Redesigning a nanobody against a bacterial Mth938-like protein

The nanobody covers a patch of a bacterial Mth938-like domain-containing protein where helices meet loops. The helices offer hydrophobic side chains alongside a glutamate and a lysine, and the loops expose glycine-rich backbone.

The target sequence: MTSGFEIVGALAGGGESADLSAARVEGAQRAGGVGRSPRVAEVGWGRIVVAGVGEFKDVIVYPGGGRAWDWRETGMRHRPGVRPVDVVELLERGADVIVLSRGMDLVLQVDQTALDFLAGKGIEVHVAETREAVRIYNELSEHRAVGALFHSTC

The starting nanobody: QVQLVESGGGLVQAGGSLRLSCAASGFTLSPYLAYWYRQAPGKEREWVAAISRSGDTTRYADSVKGRFTISRDNAKNTVYLQMNSLKPEDTAVYYCNVLHVDDSGDLEEYWGQGTQVTVSA

This is the structural model for those sequences.
């Protein structure tokens, strides 16, 4: 599977930029010996730019990096949506808070079993439409080991 | 036969230490995330600590940070919980839990039977 694939030459002209009002990360401490969660620089339909990682339609981001989110790896579909199996890598990467996007048209579901599973693992969870999910993620990335699943289409 | 077995529990005075072990048999532990949970009488089971497959990443509940250390030795097929500076409120049955996503994309999860830890004042 092609992790970290970047689309060379993609322009941000049609995309919506993530809120970067804090300018630089101001020395936020690493959580539990993990790397920092990268910021999302831009978000738009079909396009999410993760600083220092790449540009994606679907992306897994976590403390220390991110990669293309390939739904085929677990048989993920819009319904029933995100299941426990779909969030295990975020746990492995050391996330202590997880943001799950619903897509920009709220078509991607988050199954209740995933929410129950994460609560049982001591994980704070936020579920939102993708642009809002990016905003929440970027805010958390300043001081938490945040992981996320972002889906930038429906 | 797949099995997780916890050991190392017992009675200890406040301020003391115990080391719990969780040994896997019938399967190889190295691809699994591992967790410790505990359940005090009359309370819901709560997460205590987590460790990544390689052991490089750990997380702890706020109530145990700085006092407990989760570790693993994949060659010995075992996960550990070192518990220092024990308090009466740490009294509980401690459970080991492991999970991983297999090549078919299916979640595999196992639980141990638990080991009692009792911390006296």
């Amino acid at each position: 599977m092609t992790s970290g694939f970047e689309i060379v030459g993609a322009l941000a002209g049609g995309g919506e930029s993530a809120d970067l009002s804090a300018a630089r990360v101001e020395g936020a401490q690493r959580a539990g010996g993990v790397g920092r969660s990268p910021r999302v620089a831009e978000v738009g339909w079909g396009r999410i730019v993760v600083a220092g990682v790449g540009e994606f339609k679907d992306v897994i981001v976590y403390p220390g990096g991110g990669r293309a989110w390939d739904w085929r790896e677990t048989g993920m579909r819009h319904r029933p949506g995100v299941r426990p199996v779909d969030v295990v890598e975020l746990l492995e990467r050391g996330a202590d808070v997880i943001v799950l996007s619903r897509g920009m048209d709220l078509v991607l579901q988050v199954d209740q079993t995933a929410l129950d599973f994460l609560a049982g693992k001591g994980i704070e969870v936020h579920v939102a439409e993708t642009r809002e999910a990016v905003r929440i993620y970027n805010e958390l990335s300043e001081h938490r080991a945040v992981g996320a699943l972002f889906h930038s289409t429906c | 036969q797949v099995q997780l077995v916890e050991s190392g529990g017992g009675l200890v005075q406040a301020g003391g230490s115990l080391r719990l072990s969780c040994a896997a048999s019938g399967f190889t532990l190295s691809p699994y995330l591992a967790y410790w949970y505990r359940q005090a009488p009359g309370k819901e089971r709560e997460w205590v600590a987590a460790i990544s497959r390689s052991g490089d990443t750990t997380r702890y509940a706020d109530s145990v940070k700085g006092r407990f250390t989760i570790s693993r030795d994949n060659a010995k097929n075992t996960v550990y919980l070192q518990m220092n500076s024990l308090k009466p409120e740490d009294t509980a049955v401690y459970y080991c839990n492991v999970l991983h996503v297999d090549d078919s994309g299916d979640l595999e999860e196992y639980w141990g039977q638990g080991t009692q830890v009792t911390v006296s004042a």

Every complex here is modelled, so structures and binding outcomes are predictions rather than measurements. Numbering is sequential along each chain, with no antibody scheme applied.

At the start, the binder's Tyr35, Tyr37, Trp47, Asn97 and Glu109 surround the target's Lys121. Binder Leu33 and Arg53 meet target Glu92, while Leu99 and Val101 of CDR3 lie on target Val88 and its neighbours. Each step makes its substitutions in the baseline, the best design so far.

Step 1 is T57Y+D102T, and the modelled interface improves. In CDR2, Thr57 rests on the target's Val34, and the larger tyrosine reaches Gly94 as well. CDR3 position 102 makes no lasting contact as either residue. Fuller coverage of the target's loops may explain the gain, though removing a negative charge could also matter. Both substitutions enter the baseline.

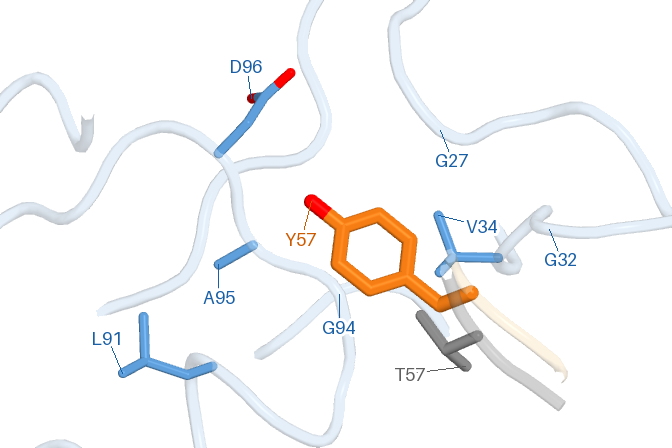
T57Y near target Val34 and Gly94, with the old side chain gray, the new one orange and target residues blue. Throughout, dashed lines are the polar contacts of just the one model drawn; only those that persist from model to model count as bonds in the text.

Step 2, L99Y+V101A, is strongly disfavored by the calculation, which finds no convincing placement for the nanobody. In the baseline, Leu99 lies on the target's Val88 and Phe117, and Val101 on its Val85 and Val88. Tyrosine may crowd this hydrophobic patch while alanine leaves part of it bare. The baseline stands.

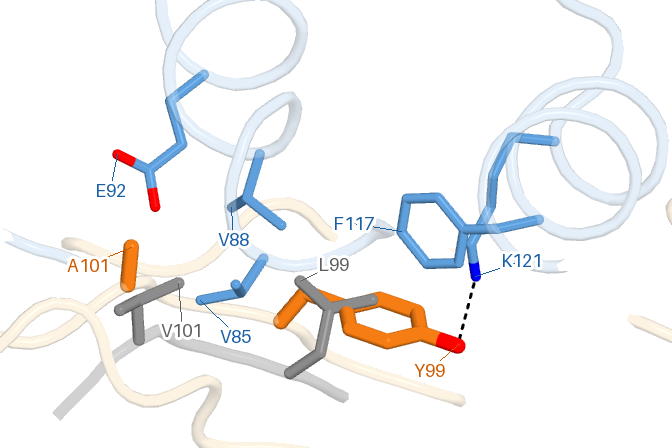
L99Y+V101A beside target Val85, Val88 and Phe117.

With T58L+G105A in step 3, predicted binding is essentially unchanged. CDR2 position 58 goes from grazing the target's Gly32 to grazing its Ala28. In CDR3, Gly105 only brushes target Glu73, Thr74 and Val85, whereas alanine settles against Thr74. Binder Leu107 also reaches target Phe117. These additions bring no net benefit, and neither substitution is kept.

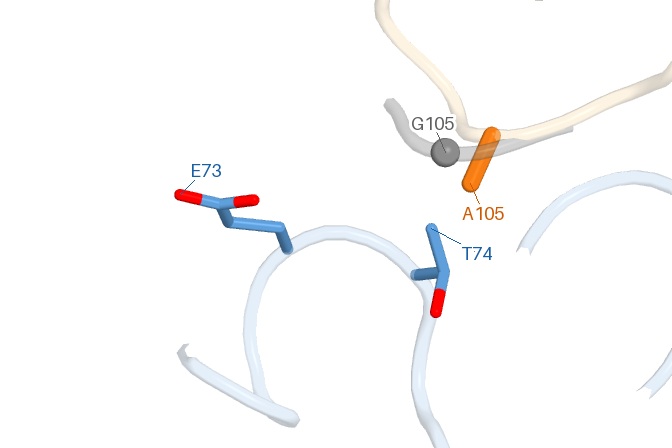
G105A next to target Glu73 and Thr74.

In step 4, L33P+R53Y underperforms in silico. Proline in CDR1 still touches the target's Leu91 and Glu92. Tyr53 in CDR2 retains the backbone hydrogen bond to Glu92 but loses arginine's salt bridge and packing. Binder Tyr32, Ser54 and Leu107 gain contacts, yet Leu99 and Val101 leave target Val88, and Trp47 leaves Gly122. This looser seating may outweigh the gains, and the pair is dropped.

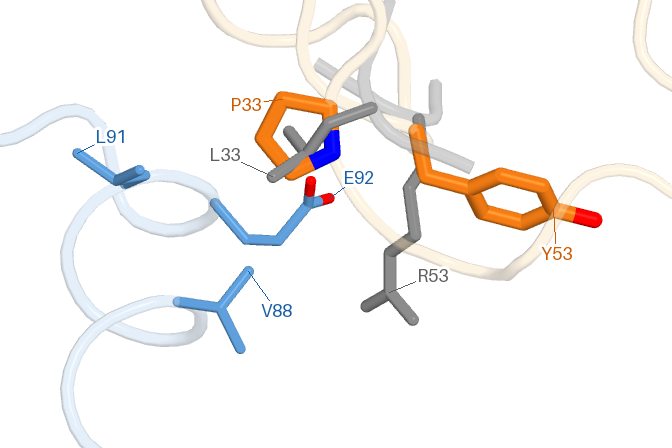
L33P+R53Y with target Val88, Leu91 and Glu92.

Step 5 brings Y35Q+Y57K, and the modelled interface deteriorates sharply, with no reliable bound arrangement. Tyr35 of CDR1 ordinarily lies against the target's Lys121, and Tyr57 against its Val34 and Gly94. An aromatic face suits the long hydrocarbon stem of a lysine, which glutamine probably covers less well, but this step cannot separate the two changes. Both tyrosines stay.

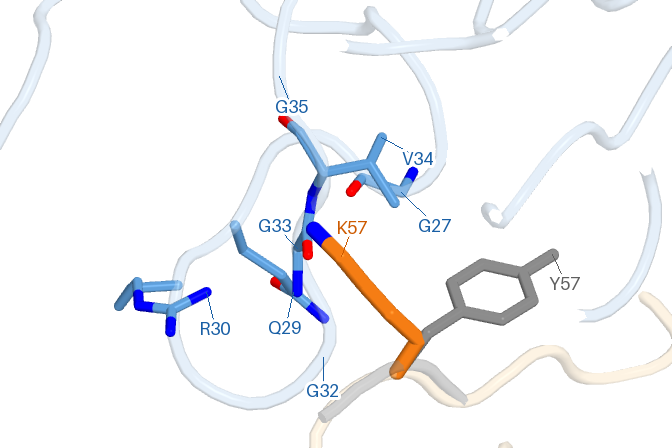
Y57K laid onto the earlier design's pose, near target Gly32, Gly33 and Val34.

L99V+H100R, in step 6, outperforms the baseline in silico. The shorter Val99 gives up the target's Val88 but holds Phe117, and neither histidine nor arginine at position 100 engages the target steadily. Elsewhere, binder Leu107 joins in on Phe117, and Tyr57 forms a hydrogen bond to the backbone of target Gly94. A smaller residue may let CDR3 settle differently, although an indirect contribution from the arginine remains possible. Both are carried forward.

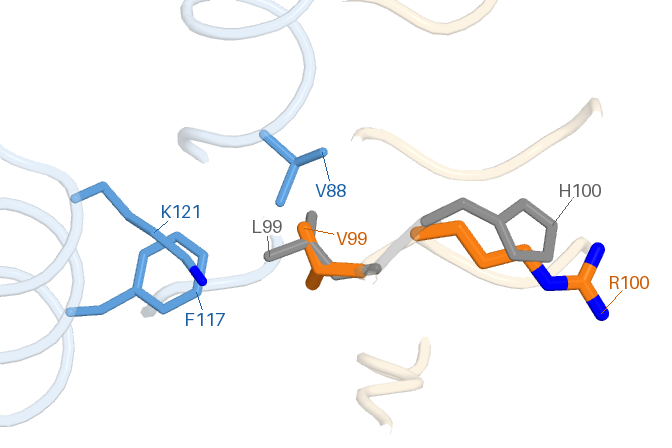
L99V+H100R near target Val88, Phe117 and Lys121.

For Y35G+G105P in step 7, predicted binding is greatly reduced, and no dependable complex emerges. Glycine removes the ring that covers the target's Lys121. Proline restricts the CDR3 backbone where Gly105 skims target Glu73, Thr74 and Val85. Either could hurt, but this is another large loss involving Tyr35. The baseline is retained.

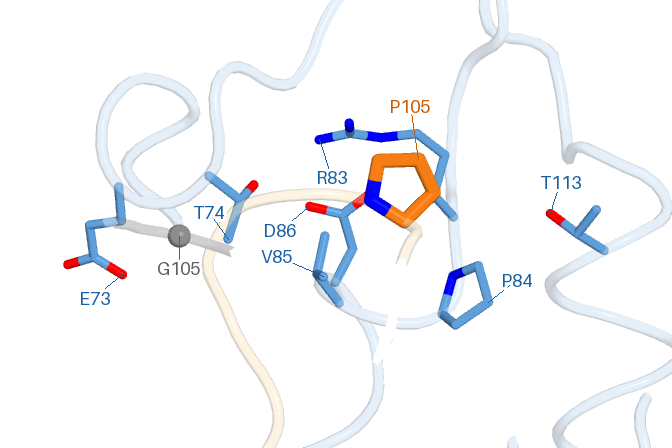
G105P laid onto the earlier design's pose, beside target Glu73, Thr74 and Val85.

Step 8, S52N+Y57I, is favored by the calculation. Ser52 in CDR2 hardly reaches the target's Glu92, whereas the longer asparagine lies against it and hydrogen-bonds to its backbone. Ile57 forfeits tyrosine's hydrogen bond but adds target Arg93 to its packing on Val34 and Gly94. Binder Arg59 slips off target Ile123. Together the substitutions seem to fit CDR2 more closely around the end of the helix, and they become part of the baseline.

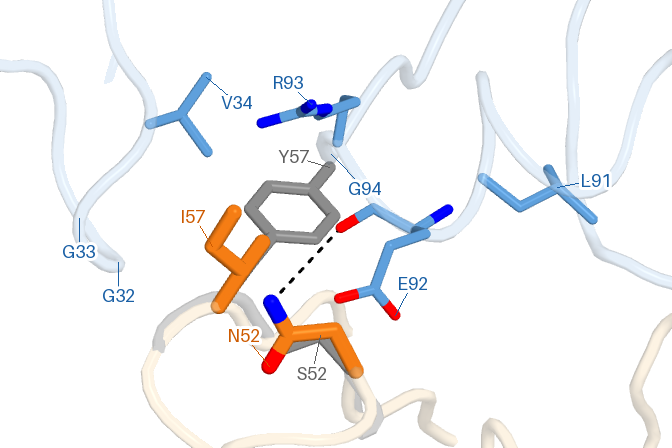
S52N+Y57I with target Val34, Glu92, Arg93 and Gly94.

With N52F+N97G in step 9, the modelled interface deteriorates severely, leaving no trustworthy docking. Asn52 bonds to the backbone of the target's Glu92, and Asn97 in CDR3 to its Lys121. Neither replacement has a side chain that can supply those hydrogen bonds, and phenylalanine may also be too bulky. Both asparagines remain.

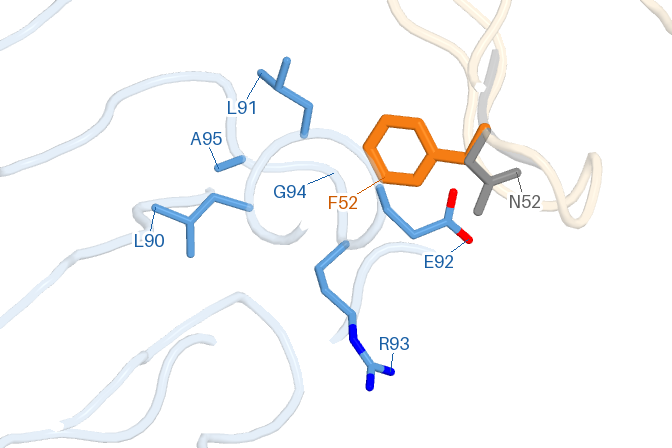
N52F laid onto the earlier design's pose, near target Leu91, Glu92 and Arg93.

Step 10, L33F+G105S, underperforms by a wide margin in silico. Phe33 keeps the target's Leu91 and Glu92 and adds Val88. Ser105 bonds to the backbone of target Glu73 and rests on Thr74. Against these gains, binder Arg59 loses a hydrogen bond to the backbone of target Gly122. The contacts do not readily explain so large a drop, and the pair is discarded.

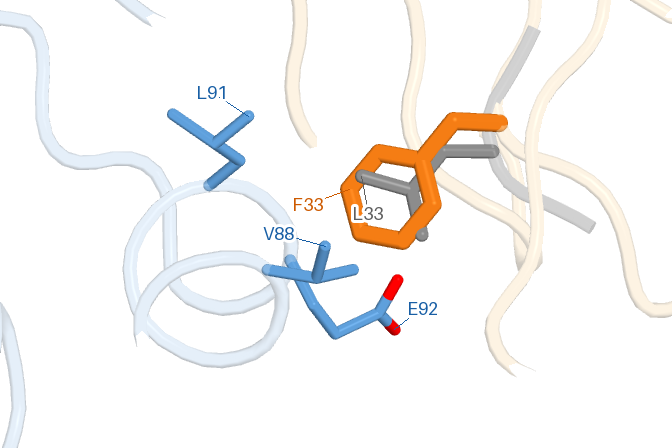
L33F against target Val88, Leu91 and Glu92.

In step 11, L33P+I57E, predicted binding is much reduced. Pro33 preserves leucine's contacts, but Glu57 merely skims the target's Val34 and Gly94, plausibly because a carboxylate is a poor substitute for hydrophobic packing. The nanobody shifts: Asn52 leaves target Glu92, Leu107 leaves Phe117, and Arg53 approaches the similarly charged Arg93. Binder Arg59 and Val99 regain target Ile123 and Val88, respectively, without rescuing it. The baseline holds.

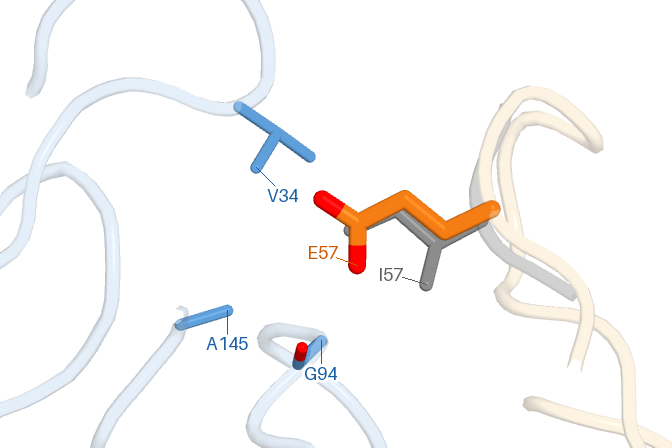
I57E near target Val34 and Gly94, with the old binder laid onto the new pose.

I57K+V99L, in step 12, performs about as well as the baseline in silico. Lys57 loses the target's Val34 but stays on Arg93 and Gly94, presumably through its hydrocarbon stem. Leu99 recovers target Val88, and Arg59 recovers Ile123. Meanwhile, binder Tyr37 stops packing on target Gly120, and Glu109 loses its salt bridge with Lys121. The variant is not adopted, but its tolerance of Lys57 points to Y35Q as the likelier problem in step 5.

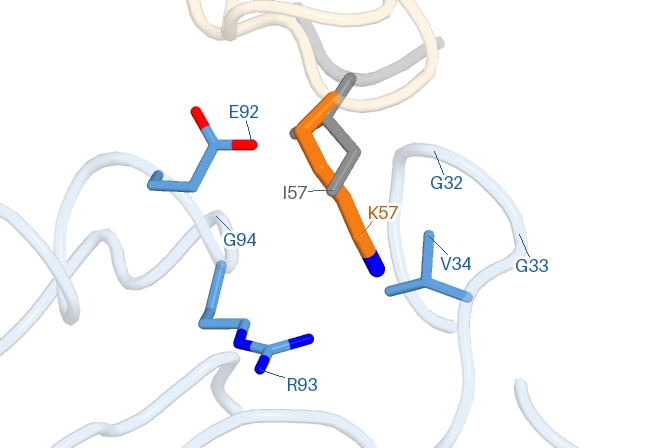
I57K beside target Val34, Arg93 and Gly94.

Step 13, R53K+R59G, is heavily disfavored by the calculation. Lys53 keeps the packing and backbone hydrogen bond with the target's Glu92, but not the salt bridge. In CDR2, Arg59 lies on target Asp96 and bonds to the backbone of Lys121 and Gly122. Glycine provides none of this, and the nanobody moves. Losing that anchor is a plausible cause, though it is not isolated here. Both arginines stay.

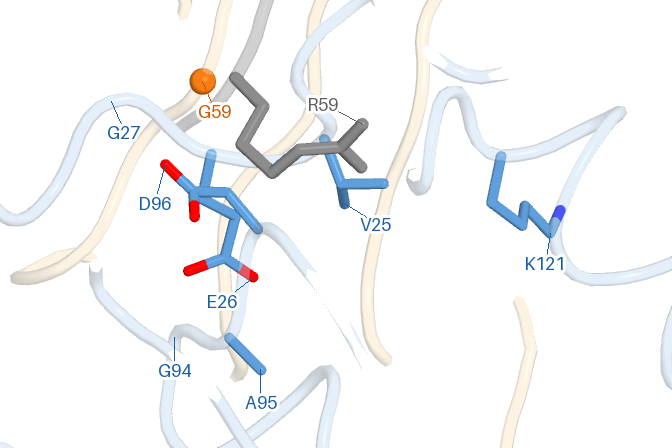
R59G near target Asp96 and Lys121.

Step 14 pairs L33F+Y35R, and predicted binding falls steeply, with no credible complex. Phenylalanine adds bulk where Leu33 meets the target's Leu91 and Glu92, and arginine puts a positive charge in place of the ring against target Lys121. Each position has figured in earlier losses, so both changes may contribute. Neither is kept.

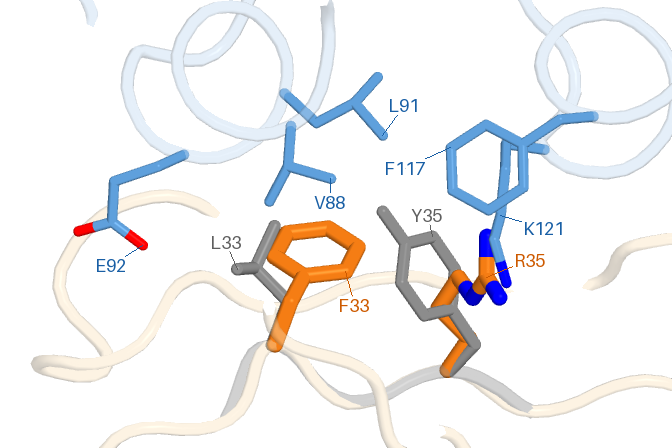
L33F+Y35R laid onto the earlier design's pose, with target Leu91, Glu92 and Lys121.

After L33I+R53T in step 15, the modelled interface is about level with the baseline. Isoleucine reproduces leucine's packing on the target's Leu91 and Glu92. Thr53 keeps its packing and backbone bond to Glu92 and trades the salt bridge for a hydrogen bond, which suggests that a positive charge is not essential there. The baseline is unchanged.

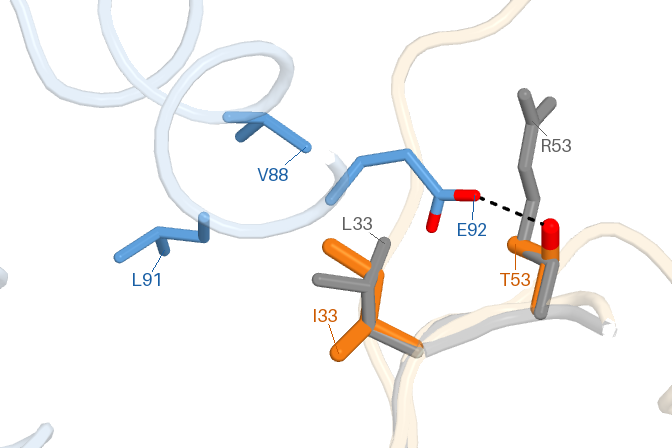
L33I+R53T with target Val88, Leu91 and Glu92.

The best design overall comes from step 8 and carries S52N+T57I+L99V+H100R+D102T. It far outperforms the starting nanobody in silico, and its interface is modelled with confidence.

Its sequence: QVQLVESGGGLVQAGGSLRLSCAASGFTLSPYLAYWYRQAPGKEREWVAAINRSGDITRYADSVKGRFTISRDNAKNTVYLQMNSLKPEDTAVYYCNVVRVTDSGDLEEYWGQGTQVTVSA

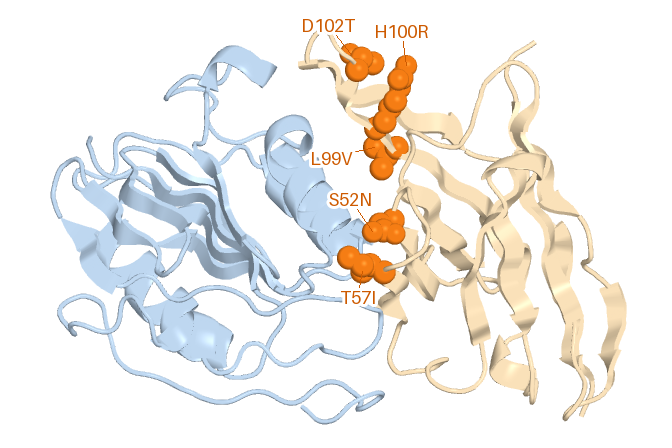
The whole final complex, with the target pale blue, the binder pale orange and side chains that differ from the start as orange spheres.

The predictions favor a binder that encloses the target's Lys121 with aromatic Tyr35, Tyr37 and Trp47 and polar partners at Asn97 and Glu109, while Arg59 holds the adjoining backbone. Every variant replacing Tyr35 fares much worse, as do those with glycine at 59 or 97, though each includes a second substitution.

Around the target's Glu92, the calculations prefer leucine or isoleucine at binder position 33, asparagine at 52, and arginine or threonine at 53. Proline and phenylalanine at 33, and phenylalanine at 52, appear only in losing variants. Position 57 is best served by hydrophobic packing on target Val34, Arg93 and Gly94: isoleucine features in the best design, lysine is tolerated, and glutamate looks best avoided.

For the patch formed by target Val85, Val88 and Phe117, the models favor aliphatic side chains, namely valine or leucine at binder position 99, Val101 and Leu107, over a tyrosine at 99 paired with alanine at 101. Added contacts at position 105 bring no evident benefit, so the predicted priority is a close fit around Lys121, Glu92 and this hydrophobic patch.